The binder covers a surface of a Streptomyces TfoX/Sxy family protein where helices rich in lysine, arginine and leucine meet neighboring loops and strands. The binder is a nanobody, and residues are numbered sequentially along each chain, not by an antibody scheme. All structures and binding effects here are computed, not measured.

Target: MTPDELFDRVADKLTPLEVSTGKLFGKRALKVHGKAFACLKGDYLAFKLGEGTPAHTKALALPGSELFDASGKNQPFKDWVAVPQTHADQWLRLSKTALKTLTP

Starting binder: QVQLVESGGGLVQPGGSLRLSCAASGFEDPVDAMGWYRQAPGKQRELVARFLLFGYAKYADSVKGRFTISGDNAKNTVYLQMNSLKPEDTAVYYCNALGIHENLLSPDRYYWGQGTQVTVSS

Modelled complex:
């Protein structure tokens, strides 16, 4: 599957939780109530997991994962972790985890 | 094996209140949402309220302002407080739980309770 096809499947699975797709930094994103919590950049899906959380630490430890550098200018967001498509089997779980960080 | 057990239904006069409870047990995976549906005689089952266990709630337009859904994550329990009841609220109320399988190729799991009758009549 392409990164876009995998993103579409993750989005479809999360529709019952009121998740929709949109844009963040000109890239496809998962949103709930207008707030983005995942962003597709190339073959990476980035997740808003919160700096210092166990989920952030575990996601960053996945081989090939890195802080989310949306611009490509080595100015990453510290609270987001970009996870490569080689771990796409974890993208839905990480999306659900990131979604929980946006509790009202 | 998953079980959903409803309680709190009954007969009440118009303007009265009832509180429904649904306790869930036997889940192997985390539940992503719980909620209440209802079905009146001769009608299709409709969503009443859905509680997303990360804090968001959704209501059918017909019950907004009268019904409140809440959850107790420690007990895997969801509640429906029903105030200002009307005869049109008469239905069997079903608890529902949704588990979204984290494998993209696996089907989601939907679980239903047996239902509890709510009757609003003088």
């Amino acid at each position: 599957m392409t990164p876009d096809e995998l993103f579409d499947r993750v989005a479809d699975k999360l529709t019952p939780l009121e998740v929709s797709t949109g844009k963040l930094f000109g890239k496809r994103a998962l949103k709930v109530h207008g707030k983005a919590f995942a962003c597709l950049k190339g073959d990476y899906l980035a997740f808003k997991l919160g700096e210092g959380t166990p989920a952030h630490t575990k996601a960053l430890a996945l081989p090939g994962s890195e802080l989310f550098d949306a611009s490509g200018k080595n100015q990453p967001f510290k609270d987001w972790v970009a996870v490569p498509q080689t771990h796409a089997d974890q993208w839905l779980r990480l999306s659900k985890t990131a979604l929980k960080t946006l509790t009202p | 094996q998953v079980q959903l057990v409803e309680s709190g239904g009954g007969l009440v006069q118009p303007g009265g209140s009832l509180r429904l409870s649904c306790a869930a047990s036997g889940f192997e995976d985390p539940v992503d949402a719980m909620g209440w549906y209802r079905q009146a005689p001769g009608k299709q089952r409709e969503l009443v309220a859905r509680f997303l266990l990360f804090g968001y709630a959704k209501y059918a337009d017909s019950v907004k302002g009268r019904f409140t859904i809440s959850g107790d994550n420690a007990k895997n329990t969801v509640y429906l407080q029903m105030n200002s009841l009307k005869p049109e609220d008469t239905a069997v109320y079903y608890c529902n739980a949704l588990g979204i399988h984290e494998n993209l190729l696996s089907p989601d799991r939907y679980y239903w309770g047996q239902g509890t009758q709510v009757t609003v009549s003088s």

Each variant is compared with the baseline, the best design so far. Mutated residues belong to the binder, and the partners they touch belong to the target.

## Tryptophan at 32

In CDR1, D32 rests against target L17 and forms a salt bridge with K96. Is predicted binding impaired by D32W?

Yes, severely. No reliable complex emerges, perhaps because the bulky ring crowds the site and cannot pair with lysine as aspartate does.

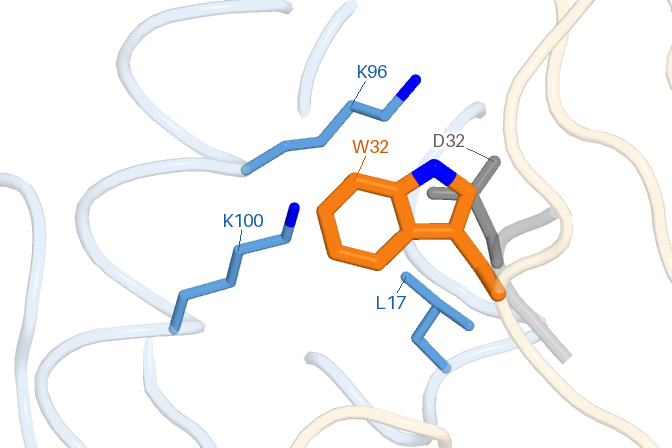
D32W near L17, K96 and K100, with the old side chain gray, the new one orange and target residues blue. Throughout, dashed lines are the polar contacts of just the one model drawn; the description keeps to bonds found in a majority of the models.

## Glutamate at 32, with other mutations

D32 pairs with K96, Y56 touches H33 and P104, and L105 and Y110 graze R9 and P16, respectively. Would D32E+Y56H+L105I+Y110I be a stronger or weaker candidate?

Weaker, the prediction says. E32 keeps the salt bridge, but H56 loses P104 and neither isoleucine holds a contact. Reduced nonpolar contact may contribute.

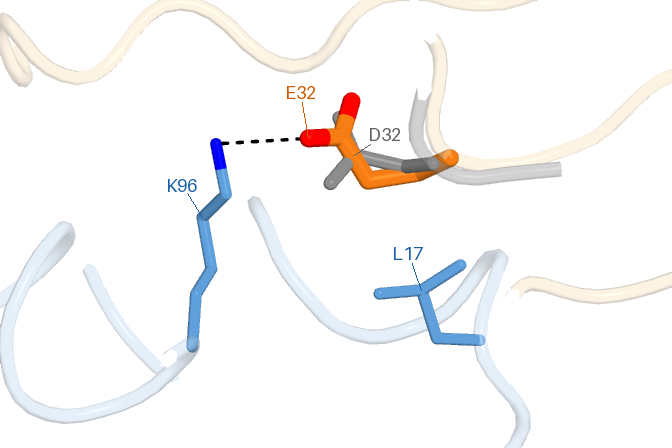
D32E beside target L17 and K96.

## Across CDR2 and CDR3

R50 hydrogen-bonds to the backbone of P16, Y56 meets H33 and P104, and L98 touches P16. I100 lies against K13 and L17, its backbone bonding to K96. Does R50T+Y56N+L98S+I100F reduce predicted affinity?

Yes, sharply. Docking becomes uncertain, so no single cause can be identified.

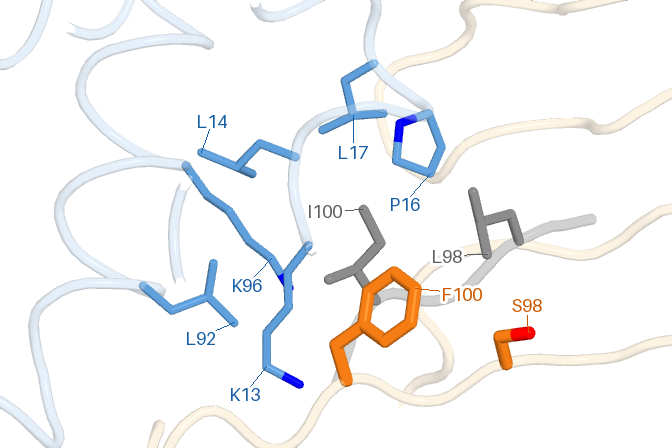
I100F and L98S near target K13, P16, L17 and K96.

## Positions 54 and 100

F54 covers L99 and K100, while I100 contacts K13, L17 and K96. Assume F54L+I100T were introduced. Is binding predicted to drop?

Yes, steeply, leaving no trustworthy arrangement. Threonine may cover L17 poorly, though F54L could also be responsible.

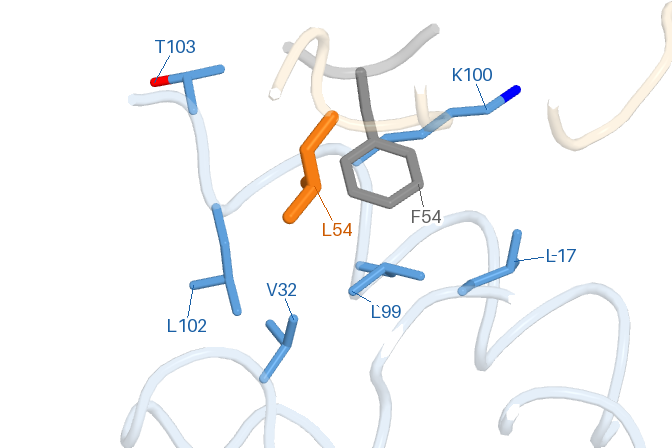
F54L near target V32, L99 and K100.

## Tyrosine at 32

The baseline still has D32 against L17 and K96. Is modelled binding impaired by D32Y?

Yes, greatly. As with tryptophan, the binder finds no dependable placement, suggesting that large rings do not fit here.

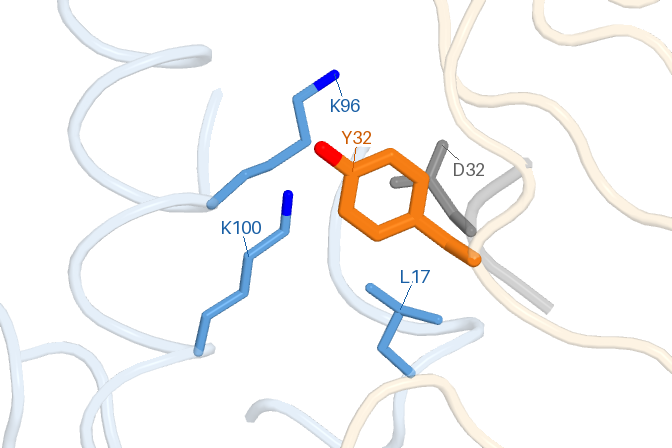
D32Y near target L17, K96 and K100.

## Replacing charged side chains

L52 touches L17, and the H101 backbone bonds to K13. E102 contacts R93 and pairs with K96, while D108 pairs with K13. Would L52Y+H101I+E102L+D108Q be stronger or weaker?

Neither; it is predicted to be about equivalent, and the baseline stays. Both salt bridges go, but Y52 hydrogen-bonds to E18 and L102 settles against L92 and R93, which may compensate.

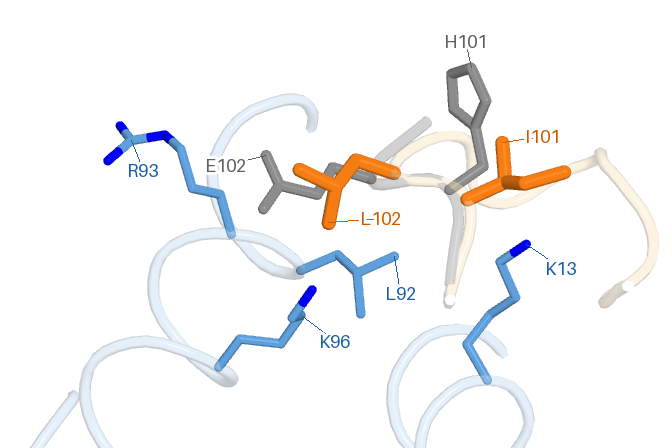
E102L and H101I near target K13, L92, R93 and K96.

## Threonine at 98

In CDR3, L98 leans on P16. Does L98T reduce computed affinity?

No, it seems steady, and the mutation is not kept. T98 lets go of P16, but binder I100 picks up that contact, possibly covering the loss.

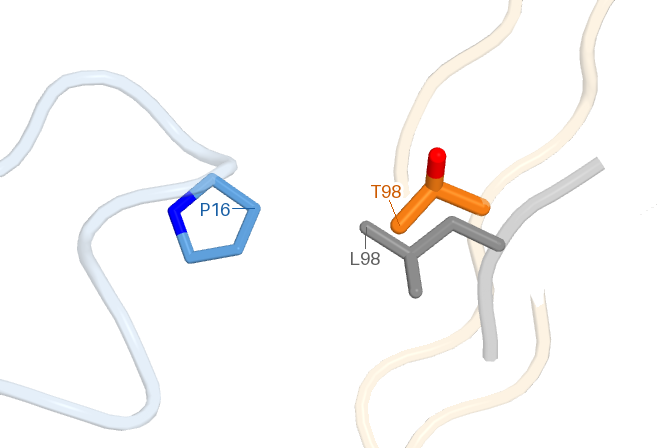
L98T beside target P16.

## Asparagine at 102

E102 lies along R93 and forms a salt bridge with K96. Assume E102N were introduced. Is binding predicted to drop?

No, it is predicted to rise, and this becomes the baseline. N102 keeps R93 and hydrogen-bonds to K96, while binder D32 gains contact with that lysine. A shorter, neutral partner may fit better when D32 already offers a negative charge.

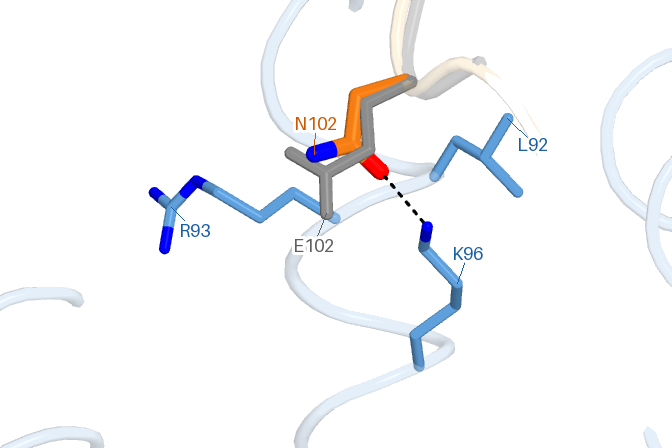
E102N near target L92, R93 and K96.

## Phenylalanine at 56

In this baseline, Y56 rests on H33. Is predicted binding impaired by Y56F?

No, it is preserved, and the baseline stands. F56 also meets H33, so the hydroxyl appears dispensable.

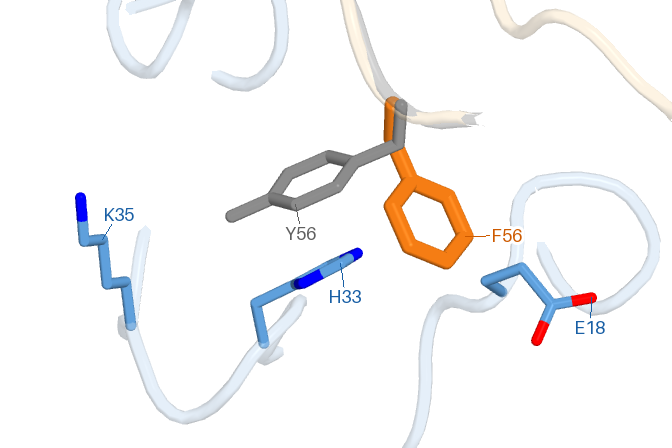
Y56F near target E18, H33 and K35.

## Mutations in every CDR

P30 has no lasting contact, F54 touches V32 and L99, H101 brushes K13 and L92, and L104 sits against R9, V10 and L92. Would P30E+F54G+H101P+L104I be stronger or weaker?

Stronger, by prediction, and the whole set is carried forward. E30 gains a salt bridge with K100, I104 keeps the leucine's partners, and G54 and P101 only skim the target. The new charge pair is a plausible contributor, but it is not tested alone.

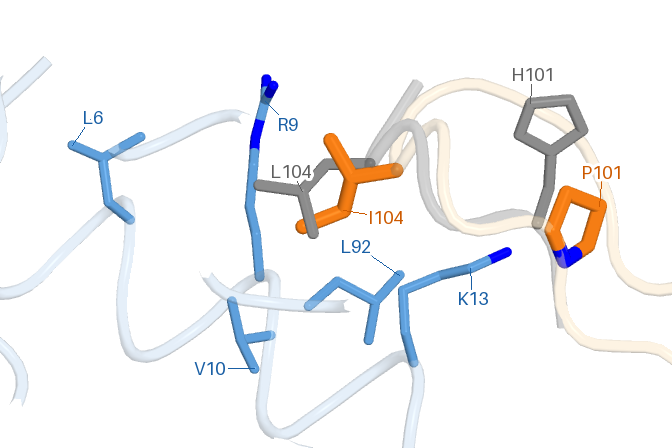
L104I and H101P near target R9, V10, K13 and L92.

## Positions 50, 54, 101 and 108

R50 bonds to the P16 backbone, and D108 pairs with K13. G54 grazes L99, L102 and P104, and P101 grazes L92. Does R50I+G54L+P101W+D108E reduce expected affinity?

Yes, by a wide margin. L54 reaches V32 and L99, but I50 loses the hydrogen bond, E108 loses the salt bridge, and W101 adds little. The polar losses may matter, although variant 6 tolerates similar ones alongside new contacts.

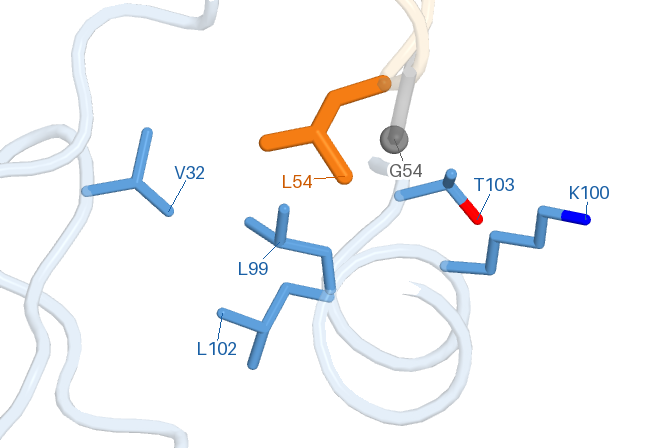
G54L near target V32, L99 and K100.

## Positions 32 and 56

D32 touches L17 and pairs with K96, and Y56 meets H33 and P104. Assume D32N+Y56F were introduced. Is binding predicted to drop?

No, it is predicted to improve, giving a new baseline. N32 keeps L17 and hydrogen-bonds to K96, while F56 adds V32. Asparagine is about the size of aspartate, so fit may matter more than charge here. Y56F alone was neutral on an earlier baseline, which hints at D32N without isolating it.

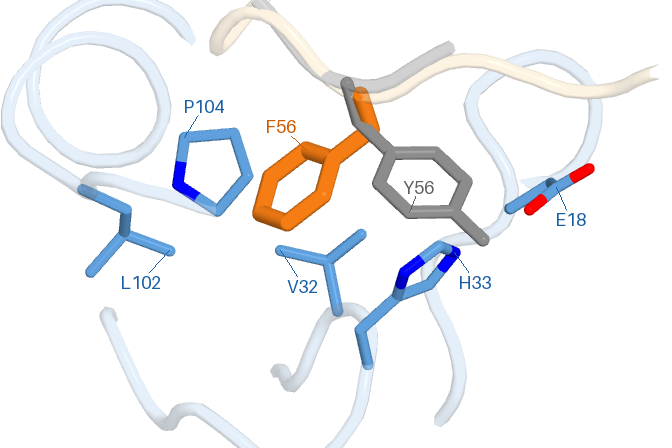
Y56F near target V32, H33, L102 and P104.

## Positions 55, 58, 105 and 108

G55 and L105 lightly touch P104 and R9, respectively. K58 forms a salt bridge with E18, as D108 does with K13. Is computed binding impaired by G55E+K58H+L105F+D108Y?

Yes, it is impaired. E55 reaches T103, H58 hydrogen-bonds to E18, F105 meets M1 and R9, and Y108 meets P16. These contacts apparently fail to repay the lost salt bridges.

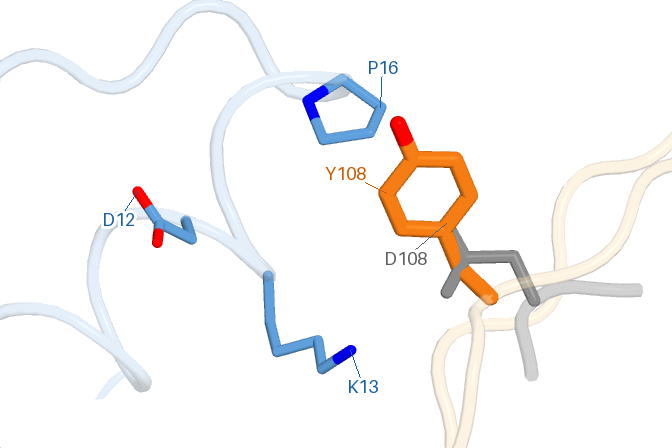
D108Y near target D12, K13 and P16.

## Around target K96

N32 and N102 hydrogen-bond to K96, as does the I100 backbone. N32 and I100 also touch L17, N102 touches R93, and L105 skims R9. Would N32P+I100Y+N102G+L105V be stronger or weaker?

Much weaker, according to the prediction. P32 retains L17, V105 still skims R9, G102 loses contact, and Y100 shifts to K13 and K96. The hydrogen bonds to K96 all disappear, a likely cause.

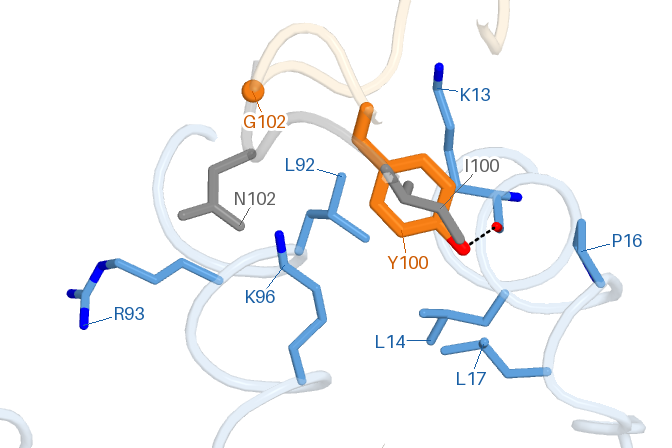
I100Y and N102G near target K13, L17, R93 and K96.

## Positions 30, 52, 53 and 104

E30 pairs with K100 and L52 touches E18. L53 nestles among L17, K96, L99 and K100, and I104 among R9, V10, K13 and L92. Does E30K+L52I+L53I+I104A reduce modelled affinity?

Yes, drastically, with no convincing complex. K30 could repel target K100, alanine could leave a gap, and the isoleucines could fit poorly, but these effects cannot be separated.

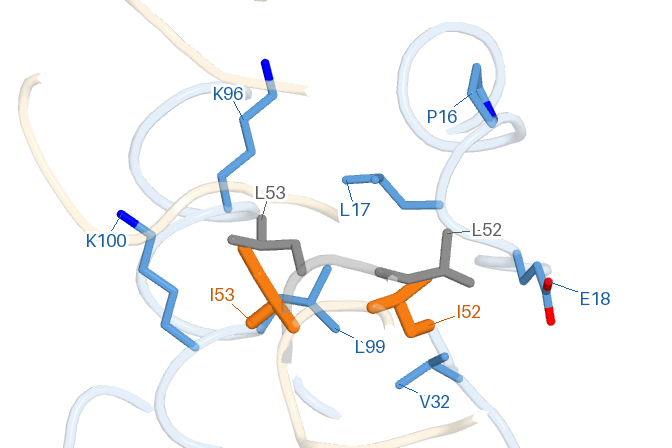
L53I and L52I near target L17, E18, K96 and L99.

## At the edge of the interface

E28, A57 and G99 make no stable contact, and L105 only brushes R9. Assume E28T+A57T+G99V+L105G were introduced. Is binding predicted to drop?

No, it is predicted to rise, and the set joins the baseline. Of the new residues, only T57 touches the target, faintly, at H33. Binder F56 gains L99, but the contacts do not really explain the improvement.

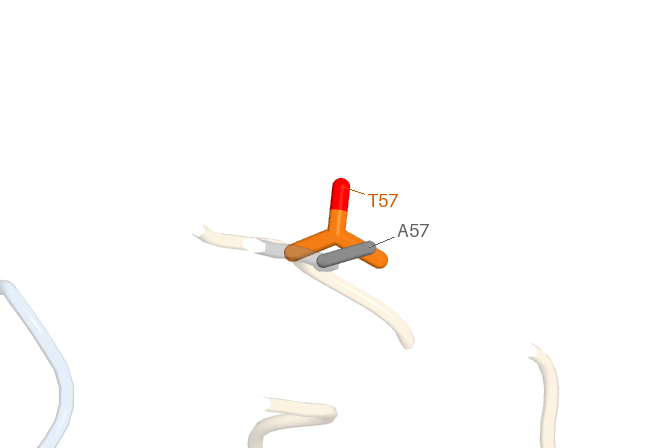
A57T, with no target residue close enough to draw.

## Positions 30 and 55

E30 forms a salt bridge with K100, and G55 grazes P104. Is predicted binding impaired by E30A+G55Y?

Yes, it is weakened. Y55 settles on P104, but A30 gives up the salt bridge, and binder N32 and L53 lose their interactions with K96. Loosening around these lysines probably outweighs the added ring contact.

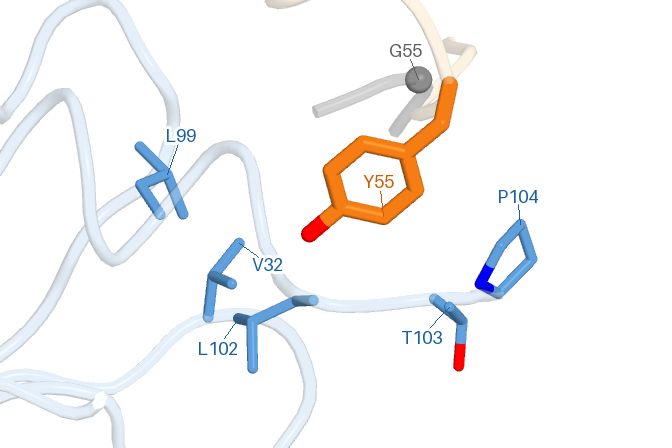
G55Y near target L99, L102 and P104.

## What the target favors

The best design is variant 16, predicted to bind far better than the start, with a confidently modelled interface. It carries E28T+P30E+D32N+F54G+Y56F+A57T+G99V+H101P+E102N+L104I+L105G.

Final binder: QVQLVESGGGLVQPGGSLRLSCAASGFTDEVNAMGWYRQAPGKQRELVARFLLGGFTKYADSVKGRFTISGDNAKNTVYLQMNSLKPEDTAVYYCNALVIPNNIGSPDRYYWGQGTQVTVSS

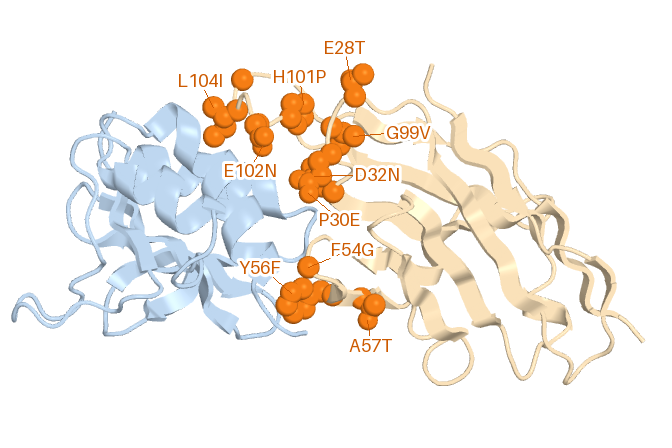
The final complex, with the target pale blue, the binder pale orange and side chains that differ from the start as orange spheres.

The predictions favor compact polar partners for target K96, namely binder N32 and N102, supported by the backbone of I100. Charged partners sit around them: binder E30 with target K100, D108 with K13, and K58 with E18. Binder R50 and S106 add hydrogen bonds to target P16 and K13.

Nonpolar side chains fill the rest. Binder L52, L53 and I100 surround target L17, binder I104 covers target V10 and L92, and binder F56 spans the target patch from V32 and H33 to L99 and P104.

The clearest thing to avoid is a large aromatic at binder position 32. The predictions also disfavor replacing I100, removing the acid at 30, enlarging G55 or stripping the hydrogen bonds to target K96, though that evidence comes only from combined mutations.